# Reading a nanobody's interface with an N-acetyltransferase

Our starting design is a nanobody that sits against several strands and loops of an N-acetyltransferase from the FCB group.

The target sequence: MVNHDIKLSEQDHKGRAYLEIDGQTRAEMTYSLAGSKLLIIDHTEVDESLQGQGVGRKLLDKVIELVRERKLKVLPLCPYAKAQFEKDENIQDVLRGK

The starting nanobody: QVQLVESGGGLVQAGGSLRLSCAASGFTSDDLRIWWYRQAPGKEREWVAAIHTAIDETWYADSVKGRFTISRDNAKNTVYLQMNSLKPEDTAVYYCNVDAPERTGRYDSYWGQGTQVTVSA

The two are predicted to dock like this:
């Protein structure tokens, strides 16, 4: 697997972390900004050809980087993201009040 | 086939109320993310309120908290924005935006045509 950078794009209240190969989005995690301090992780999708390579977690790590930089809290509605937060206490500090 | 129809806009005096509707048809999923936006003349479109229909959670912009309430009816694909204590600064075209899952698992975004709300002093 060629190592690719995770990119961010954002318009209006919506954004995404994504992996692009040859101009094609091959994986993405979408998020929404709700209010002044909340980021909601809405959806995660990884192309079948990229599954099993840790791409979903790379997407999540990029979103968490943004969350910490902007001092936001996270509501992980996406099942993949929710499961990652549940099993990794090192990222639970950014969760919206338990 | 997918259609979004906003309604309920009009002219109202400051302090009054209006209830906007967003009727969504043609969607095959009941897992919809529904947003209200507004755009005043000469300004950029801004987010107002949102609801995630699968978990029944709602969110509001700071400028409307306590005055606006988003809800859905028993039909599941119709969403309302109850706007109380309206101010002239709430004057705008209000848009419904829906994010819905597509067959490939990605979410597509759909916009209505908007409904005008005018609040007179």
């Amino acid at each position: 697997m060629v190592n690719h950078d995770i990119k961010l794009s954002e318009q209006d209240h919506k954004g995404r972390a994504y992996l692009e190969i040859d101009g094609q989005t091959r994986a993405e995690m979408t998020y929404s900004l709700a209010g002044s301090k909340l980021l909601i992780i809405d959806h995660t999708e990884v192309d079948e050809s990229l599954q099993g390579q840790g791409v979903g977690r790379k997407l999540l790590d990029k979103v968490i980087e943004l969350v910490r930089e902007r001092k936001l809290k996270v509501l992980p509605l996406c099942p993949y993201a929710k499961a990652q937060f549940e099993k990794d206490e090192n990222i639970q500090d950014v969760l919206r009040g338990k | 086939q997918v259609q979004l129809v906003e309604s309920g806009g009009g002219l109202v005096q400051a302090g009054g109320s209006l209830r906007l509707s967003c009727a969504a048809s043609g969607f095959t999923s009941d897992d919809l993310r529904i947003w209200w936006y507004r755009q005043a003349p000469g300004k950029e479109r801004e987010w107002v309120a949102a609801i995630h229909t699968a978990i029944d959670e709602t969110w509001y912009a700071d400028s409307v908290k306590g005055r606006f309430t988003i809800s859905r009816d028993n039909a599941k694909n119709t969403v309302y924005l109850q706007m109380n204590s309206l101010k002239p600064e709430d004057t705008a075209v209000y848009y419904c935006n829906v994010d819905a899952p597509e067959r490939t698992g990605r979410y597509d975004s759909y916009w209505g045509q908007g409904t005008q709300v005018t609040v007179s002093a």

Residues are numbered sequentially along each chain, without an antibody numbering scheme. Every structure here is a model, and every gain, loss or tie is a computed estimate.

Look first at the nanobody's framework. Tyr37 and Arg45, together with Trp35 of CDR1, hold the target's Asp12–His13 loop, while Trp47 rests on the target's Gly35. In CDR2, Trp59 lies against the target's Ala34 and Leu38. Salt bridges join binder Arg33 to target Asp42, binder Glu57 to target Arg96, binder Asp99 to target Lys14, and binder Arg106 to target Glu28 and Glu45.

Each candidate edits the running best and is compared with it.

## The charged contacts of CDR3 and CDR2

We begin with Asn97 to Phe and Arg106 to Leu, both in CDR3. This candidate ranks far lower. Asn97 only grazes the target's His13, but Arg106 pairs with the target's Glu28 and Glu45, and leucine offers those acids neither charge nor a hydrogen bond. That is a plausible cost, though the model finds no reliable pose and either edit could be responsible.

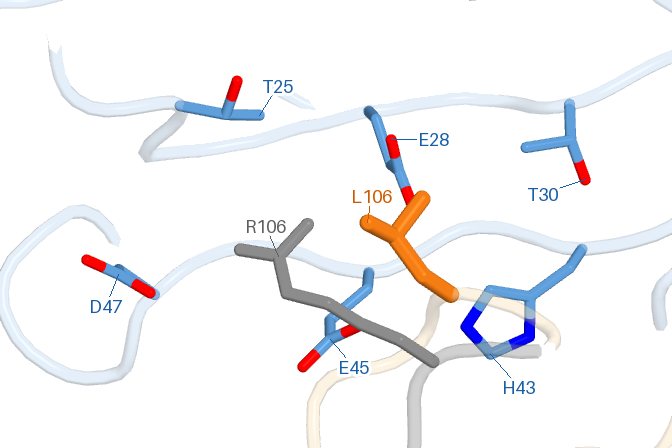
Arg106 to Leu, laid onto the earlier pose near target Glu28 and Glu45, with the old side chain gray, the new one orange and target residues blue. The close-ups each come from a single predicted structure, whose polar contacts are dashed; the discussion ignores those that don't recur across predictions.

Next come Glu57 to Asp in CDR2 and Tyr107 to Ser in CDR3, which rank lower. Aspartate keeps the charge but is a carbon shorter, so it may struggle to reach the target's Arg96. Tyr107 has no stable partner at this stage. With the docking uncertain, we cannot check that explanation.

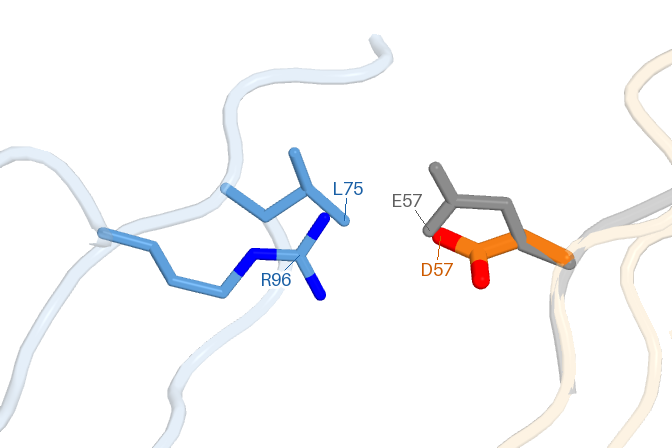
Glu57 to Asp, laid onto the earlier pose near target Leu75 and Arg96.

## CDR2 and the target's Ile40

Now take His52 to Phe in CDR2, with Pro101 to Leu in CDR3. The pair ranks far higher and becomes the running best. Where histidine has no lasting contact, phenylalanine settles against the target's Ile40, a natural partner for a nonpolar ring. Binder Arg33 also gains a hydrogen bond to target Ser32. Position 101 has no steady partner before or after, but removing a proline could alter the loop, so we cannot divide the credit.

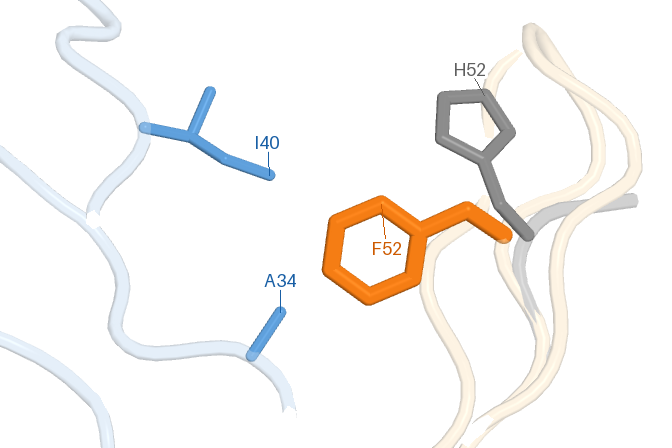
His52 to Phe by target Ala34 and Ile40, with the old binder laid onto the new pose.

Staying in CDR2, Phe52 to Tyr and Ile55 to Lys are predicted to diminish binding greatly. The nanobody docks differently: Tyr52 loses the target's Ile40, and position 55 trades a faint touch on target Leu75 for one on Pro79. A hydroxyl and a charge may both be awkward on this hydrophobic patch.

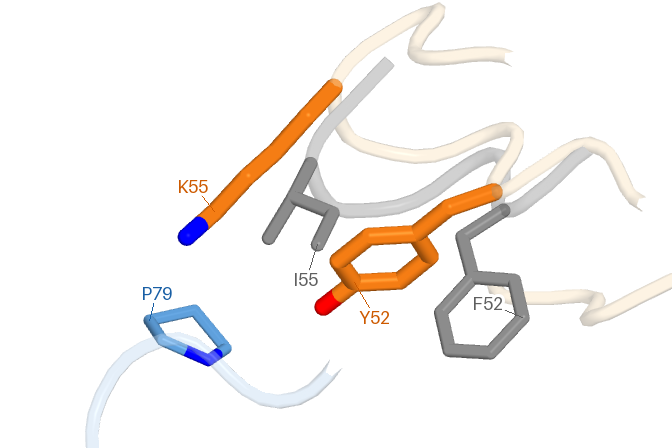
Phe52 to Tyr and Ile55 to Lys, with target Pro79 drawn and the old binder laid onto the new pose.

## CDR1 and the surface around the target's Asp42

What about Arg33 to Gly, alone, in CDR1? It ranks lower. The salt bridge to target Asp42 and the hydrogen bond to Ser32 disappear, and binder Trp59 leaves target Gly35. Binder Leu32, Phe52 and Ile55 pick up packing against target Asp42, Ala34 and Leu75, respectively, but that apparently cannot replace the arginine's polar contacts.

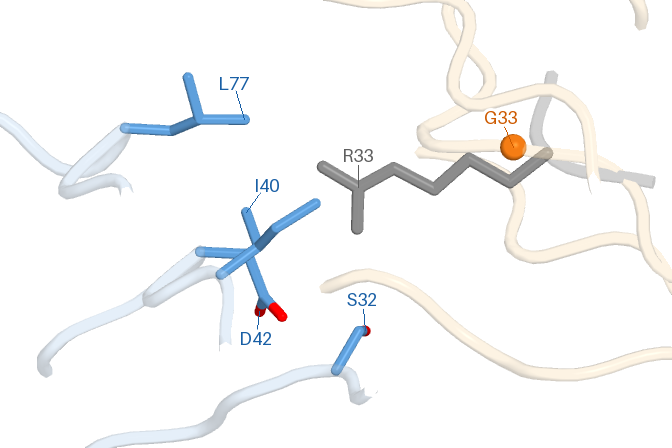
Arg33 to Gly near target Ser32, Ile40, Asp42 and Leu77.

Nearby in CDR1, Trp35 to Asn ranks far lower. The broad indole ring lies against the target's His13, whereas the small amide finds no regular partner. Binder Trp59 again loses target Gly35. Since this is a lone edit, we can attribute the loss to replacing the tryptophan, probably through the missing packing surface.

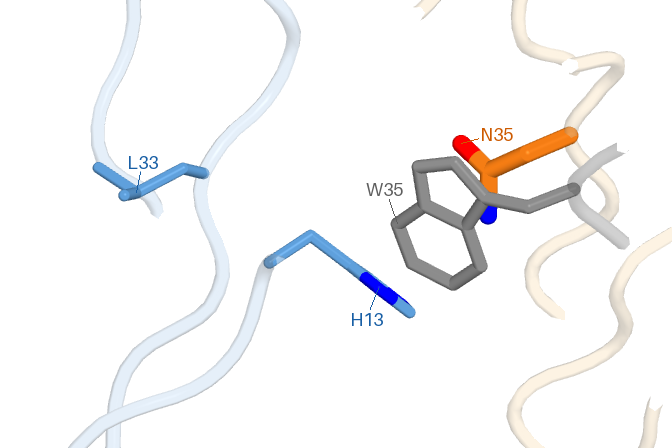
Trp35 to Asn beside target His13 and Leu33.

In CDR3, Tyr107 to Met with Ser109 to Asp is predicted to diminish binding sharply. In the running best, Tyr107 now leans on the target's Asp42, and methionine hardly reaches it. Asp109 turns a marginal contact with target Lys14 into a salt bridge, yet binder Arg33 loses target Ser32 and binder Trp59 loses target Gly35. A new ion pair does not guarantee a better interface.

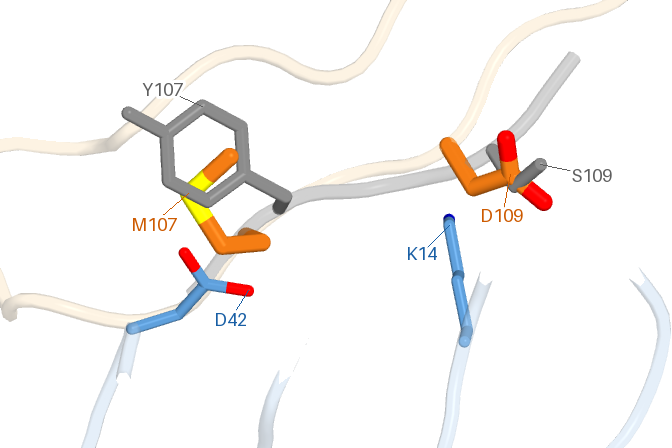
Tyr107 to Met and Ser109 to Asp near target Lys14 and Asp42.

The next candidate combines Ile55 to Asn in CDR2 with Tyr107 to Val, and it ranks far lower. It puts a polar group at a position that brushes target Leu75 and removes the ring lying on target Asp42. Either could matter, and no dependable pose emerges to tell us.

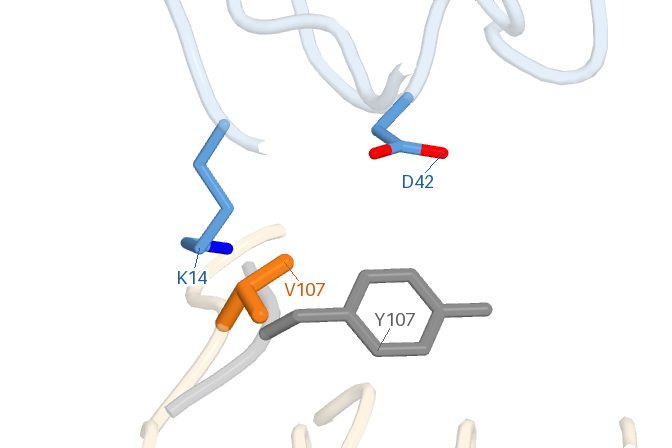
Tyr107 to Val, laid onto the earlier pose near target Lys14 and Asp42.

With Arg33 to Gln and, in CDR3, Thr104 to Gly, the design ranks much lower. Glutamine can donate hydrogen bonds but has no charge to offer the target's Asp42. Thr104 only skims target His43, though glycine might loosen the loop. These remain inferences, as the placement is uncertain.

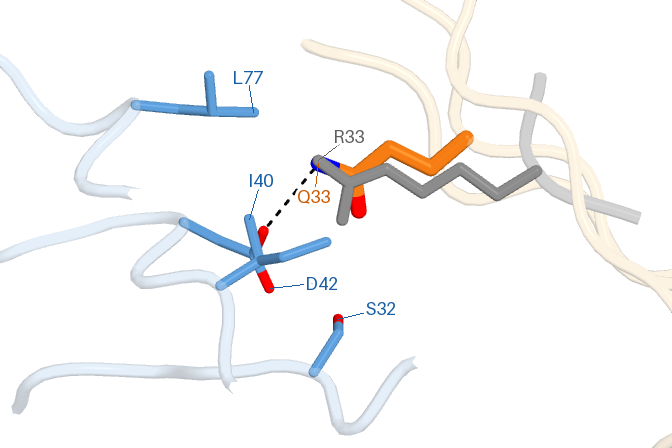
Arg33 to Gln near target Ser32 and Asp42.

Arg33 to Ile together with Phe52 to Leu also ranks far lower. Isoleucine cannot make arginine's polar contacts with target Ser32 and Asp42, and leucine lacks the flat ring that covers target Ile40. Again, the model gives no trustworthy complex to inspect.

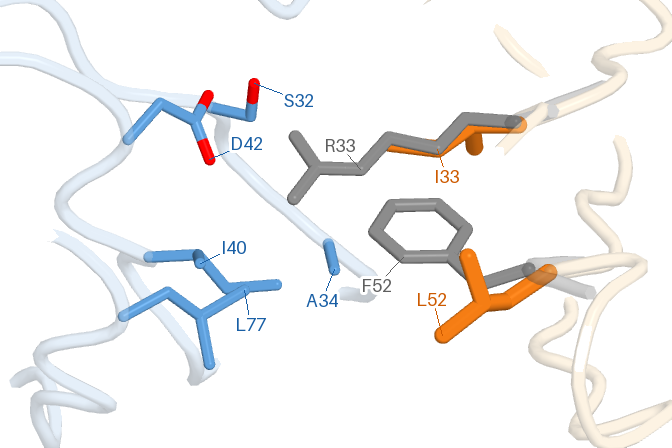
Arg33 to Ile and Phe52 to Leu, laid onto the earlier pose near target Ser32, Ile40 and Asp42.

## Facing the target's Lys14 and Arg96

Consider Glu57 to Ser with Asp99 to Thr, in CDR2 and CDR3. The predicted effect is to diminish binding. Ser57 gives up the salt bridge to target Arg96. Asp99 both pairs with target Lys14 and hydrogen-bonds to His13, while threonine keeps just a glancing contact with the lysine. The pose changes, perhaps because these charges help to orient the nanobody.

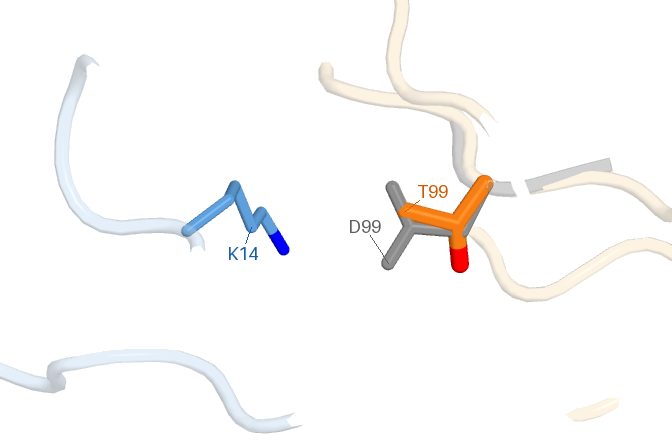
Asp99 to Thr by target Lys14, with the old binder laid onto the new pose.

Phe52 to Met and Glu57 to Trp give a candidate that ranks far lower. Packing is plentiful: Met52 touches target Ile40 and Leu77, Trp57 lies on target Leu38 and Leu75, and the binder's Trp35, Trp47 and Trp59 gain contacts. But the salt bridge to target Arg96 goes. Binder Arg33 also loses target Ser32, and binder Tyr37 loses target Asp12 and its hydrogen bond to the His13 backbone. The added packing seems a poor exchange for those specific interactions.

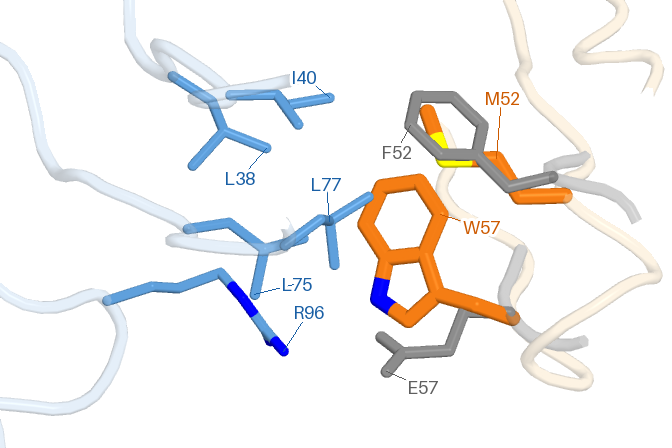
Glu57 to Trp and Phe52 to Met among target Leu38, Ile40, Leu75, Leu77 and Arg96, with the old binder laid onto the new pose.

## Along the target's strands, from Glu28 to Leu75

In CDR3, Gly105 to Phe and Arg106 to Lys are predicted to diminish binding substantially. Gly105 sits lightly by target Asp42 and His43. In the altered pose, phenylalanine lies instead against target Thr25, Arg26, Ala27, Glu45 and Asp47. Lys106, despite its charge, keeps none of arginine's contacts with target Glu28, Glu45 and His43. The bulky ring may be displacing the loop, so we cannot judge lysine alone.

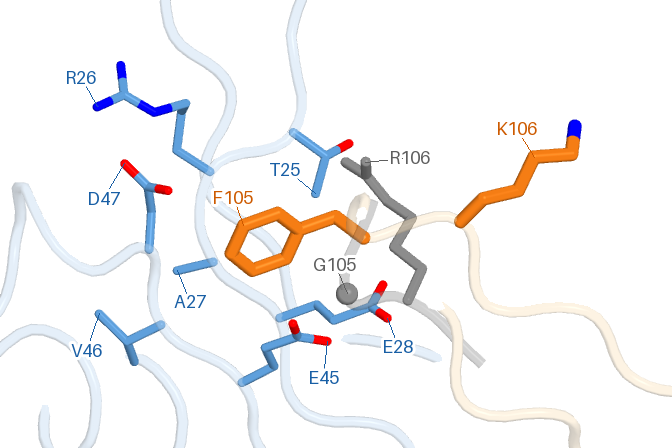
Gly105 to Phe and Arg106 to Lys near target Arg26, Glu28 and Glu45, with the old binder laid onto the new pose.

Returning Phe52 to His while changing Gly105 to Gln ranks far lower. Histidine does reach the target's Ile40 here, and glutamine merely grazes His43, but the pose slides. Binder Trp35 and Trp59 find new packing, while binder Arg33, Trp59 and Asp99 lose their respective links to target Ser32, Gly35 and His13. Touching Ile40 is apparently not sufficient.

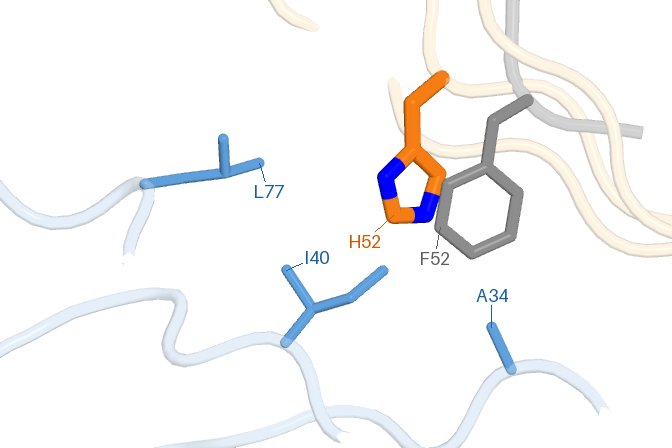
Phe52 to His near target Ala34, Ile40 and Leu77.

Now Arg106 to Tyr, on its own. It ranks higher, and we carry it forward. Hydrogen bonds replace the salt bridges to target Glu28 and Glu45, and packing on His43 persists. Elsewhere, binder Trp35 reaches target Leu33, binder Phe52 reaches target Ala34, and the backbone of binder Tyr107 hydrogen-bonds to target Lys14. This acidic patch seems not to require a positive charge when a well-placed hydroxyl and ring can serve it.

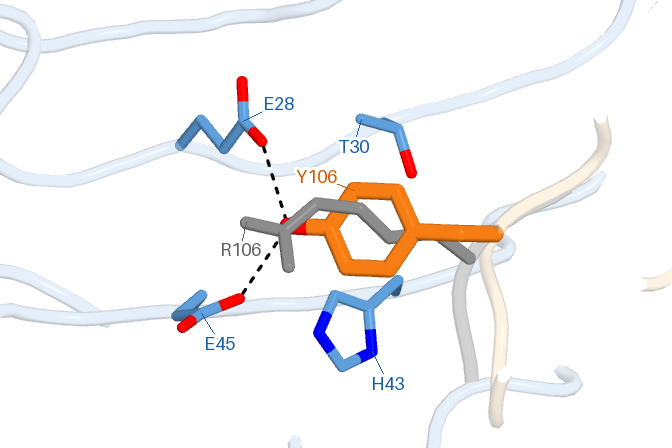
Arg106 to Tyr among target Glu28, Thr30, His43 and Glu45.

Ile55 to Phe in CDR2, with Arg103 to Ser in CDR3, is predicted to boost binding, and this becomes the running best. Isoleucine only brushes the target's Leu75, while the larger ring packs against both Leu75 and Ile40. Neither residue at 103 holds a steady contact. Better hydrophobic coverage is the visible explanation, although the edits are never tested apart.

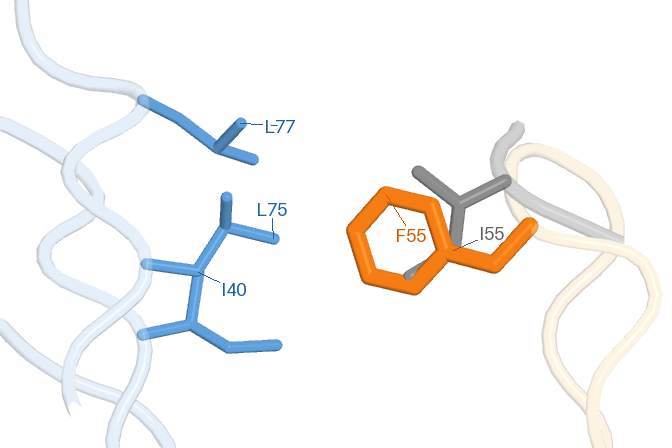
Ile55 to Phe beside target Ile40, Leu75 and Leu77.

## What the target asks of a binder

That candidate is the best overall, ranking far higher than the start, with a confidently predicted interface. It carries His52 to Phe, Ile55 to Phe, Pro101 to Leu, Arg103 to Ser and Arg106 to Tyr.

Its sequence: QVQLVESGGGLVQAGGSLRLSCAASGFTSDDLRIWWYRQAPGKEREWVAAIFTAFDETWYADSVKGRFTISRDNAKNTVYLQMNSLKPEDTAVYYCNVDALESTGYYDSYWGQGTQVTVSA

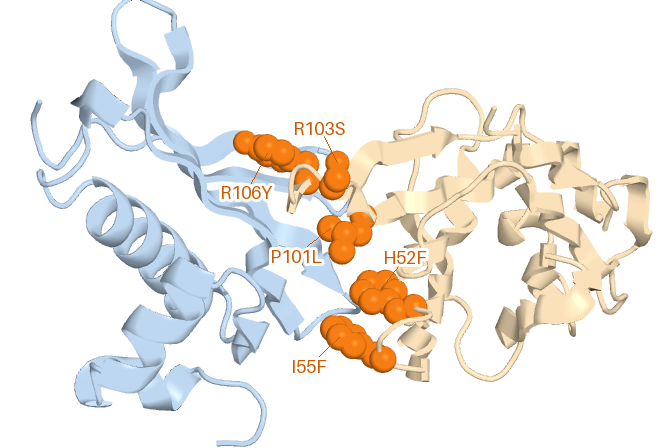
The final complex, with the target pale blue, the binder pale orange and side chains that differ from the start as orange spheres.

The predictions favor nonpolar rings at binder positions 52 and 55, covering the target's Ala34, Ile40 and Leu75. At binder position 106 they favor tyrosine, which both hydrogen-bonds to and packs against the target's Glu28 and Glu45.

They also favor keeping binder Trp35 on target His13 and binder Arg33 on target Asp42 and Ser32, both supported by single edits. Paired edits suggest, less firmly, keeping the acids Glu57 and Asp99 opposite target Arg96 and Lys14, the Tyr107 ring on target Asp42, and glycine at 105. The binder's Tyr37, Arg45 and Trp111 at the target's Asp12–His13 loop, and its Trp47 and Trp59 around target Gly35, complete the interface but remain untested.

On these predictions, avoid polar side chains over the hydrophobic patch, bulk at binder position 105, and extra packing or charge that comes at the expense of established hydrogen bonds and salt bridges.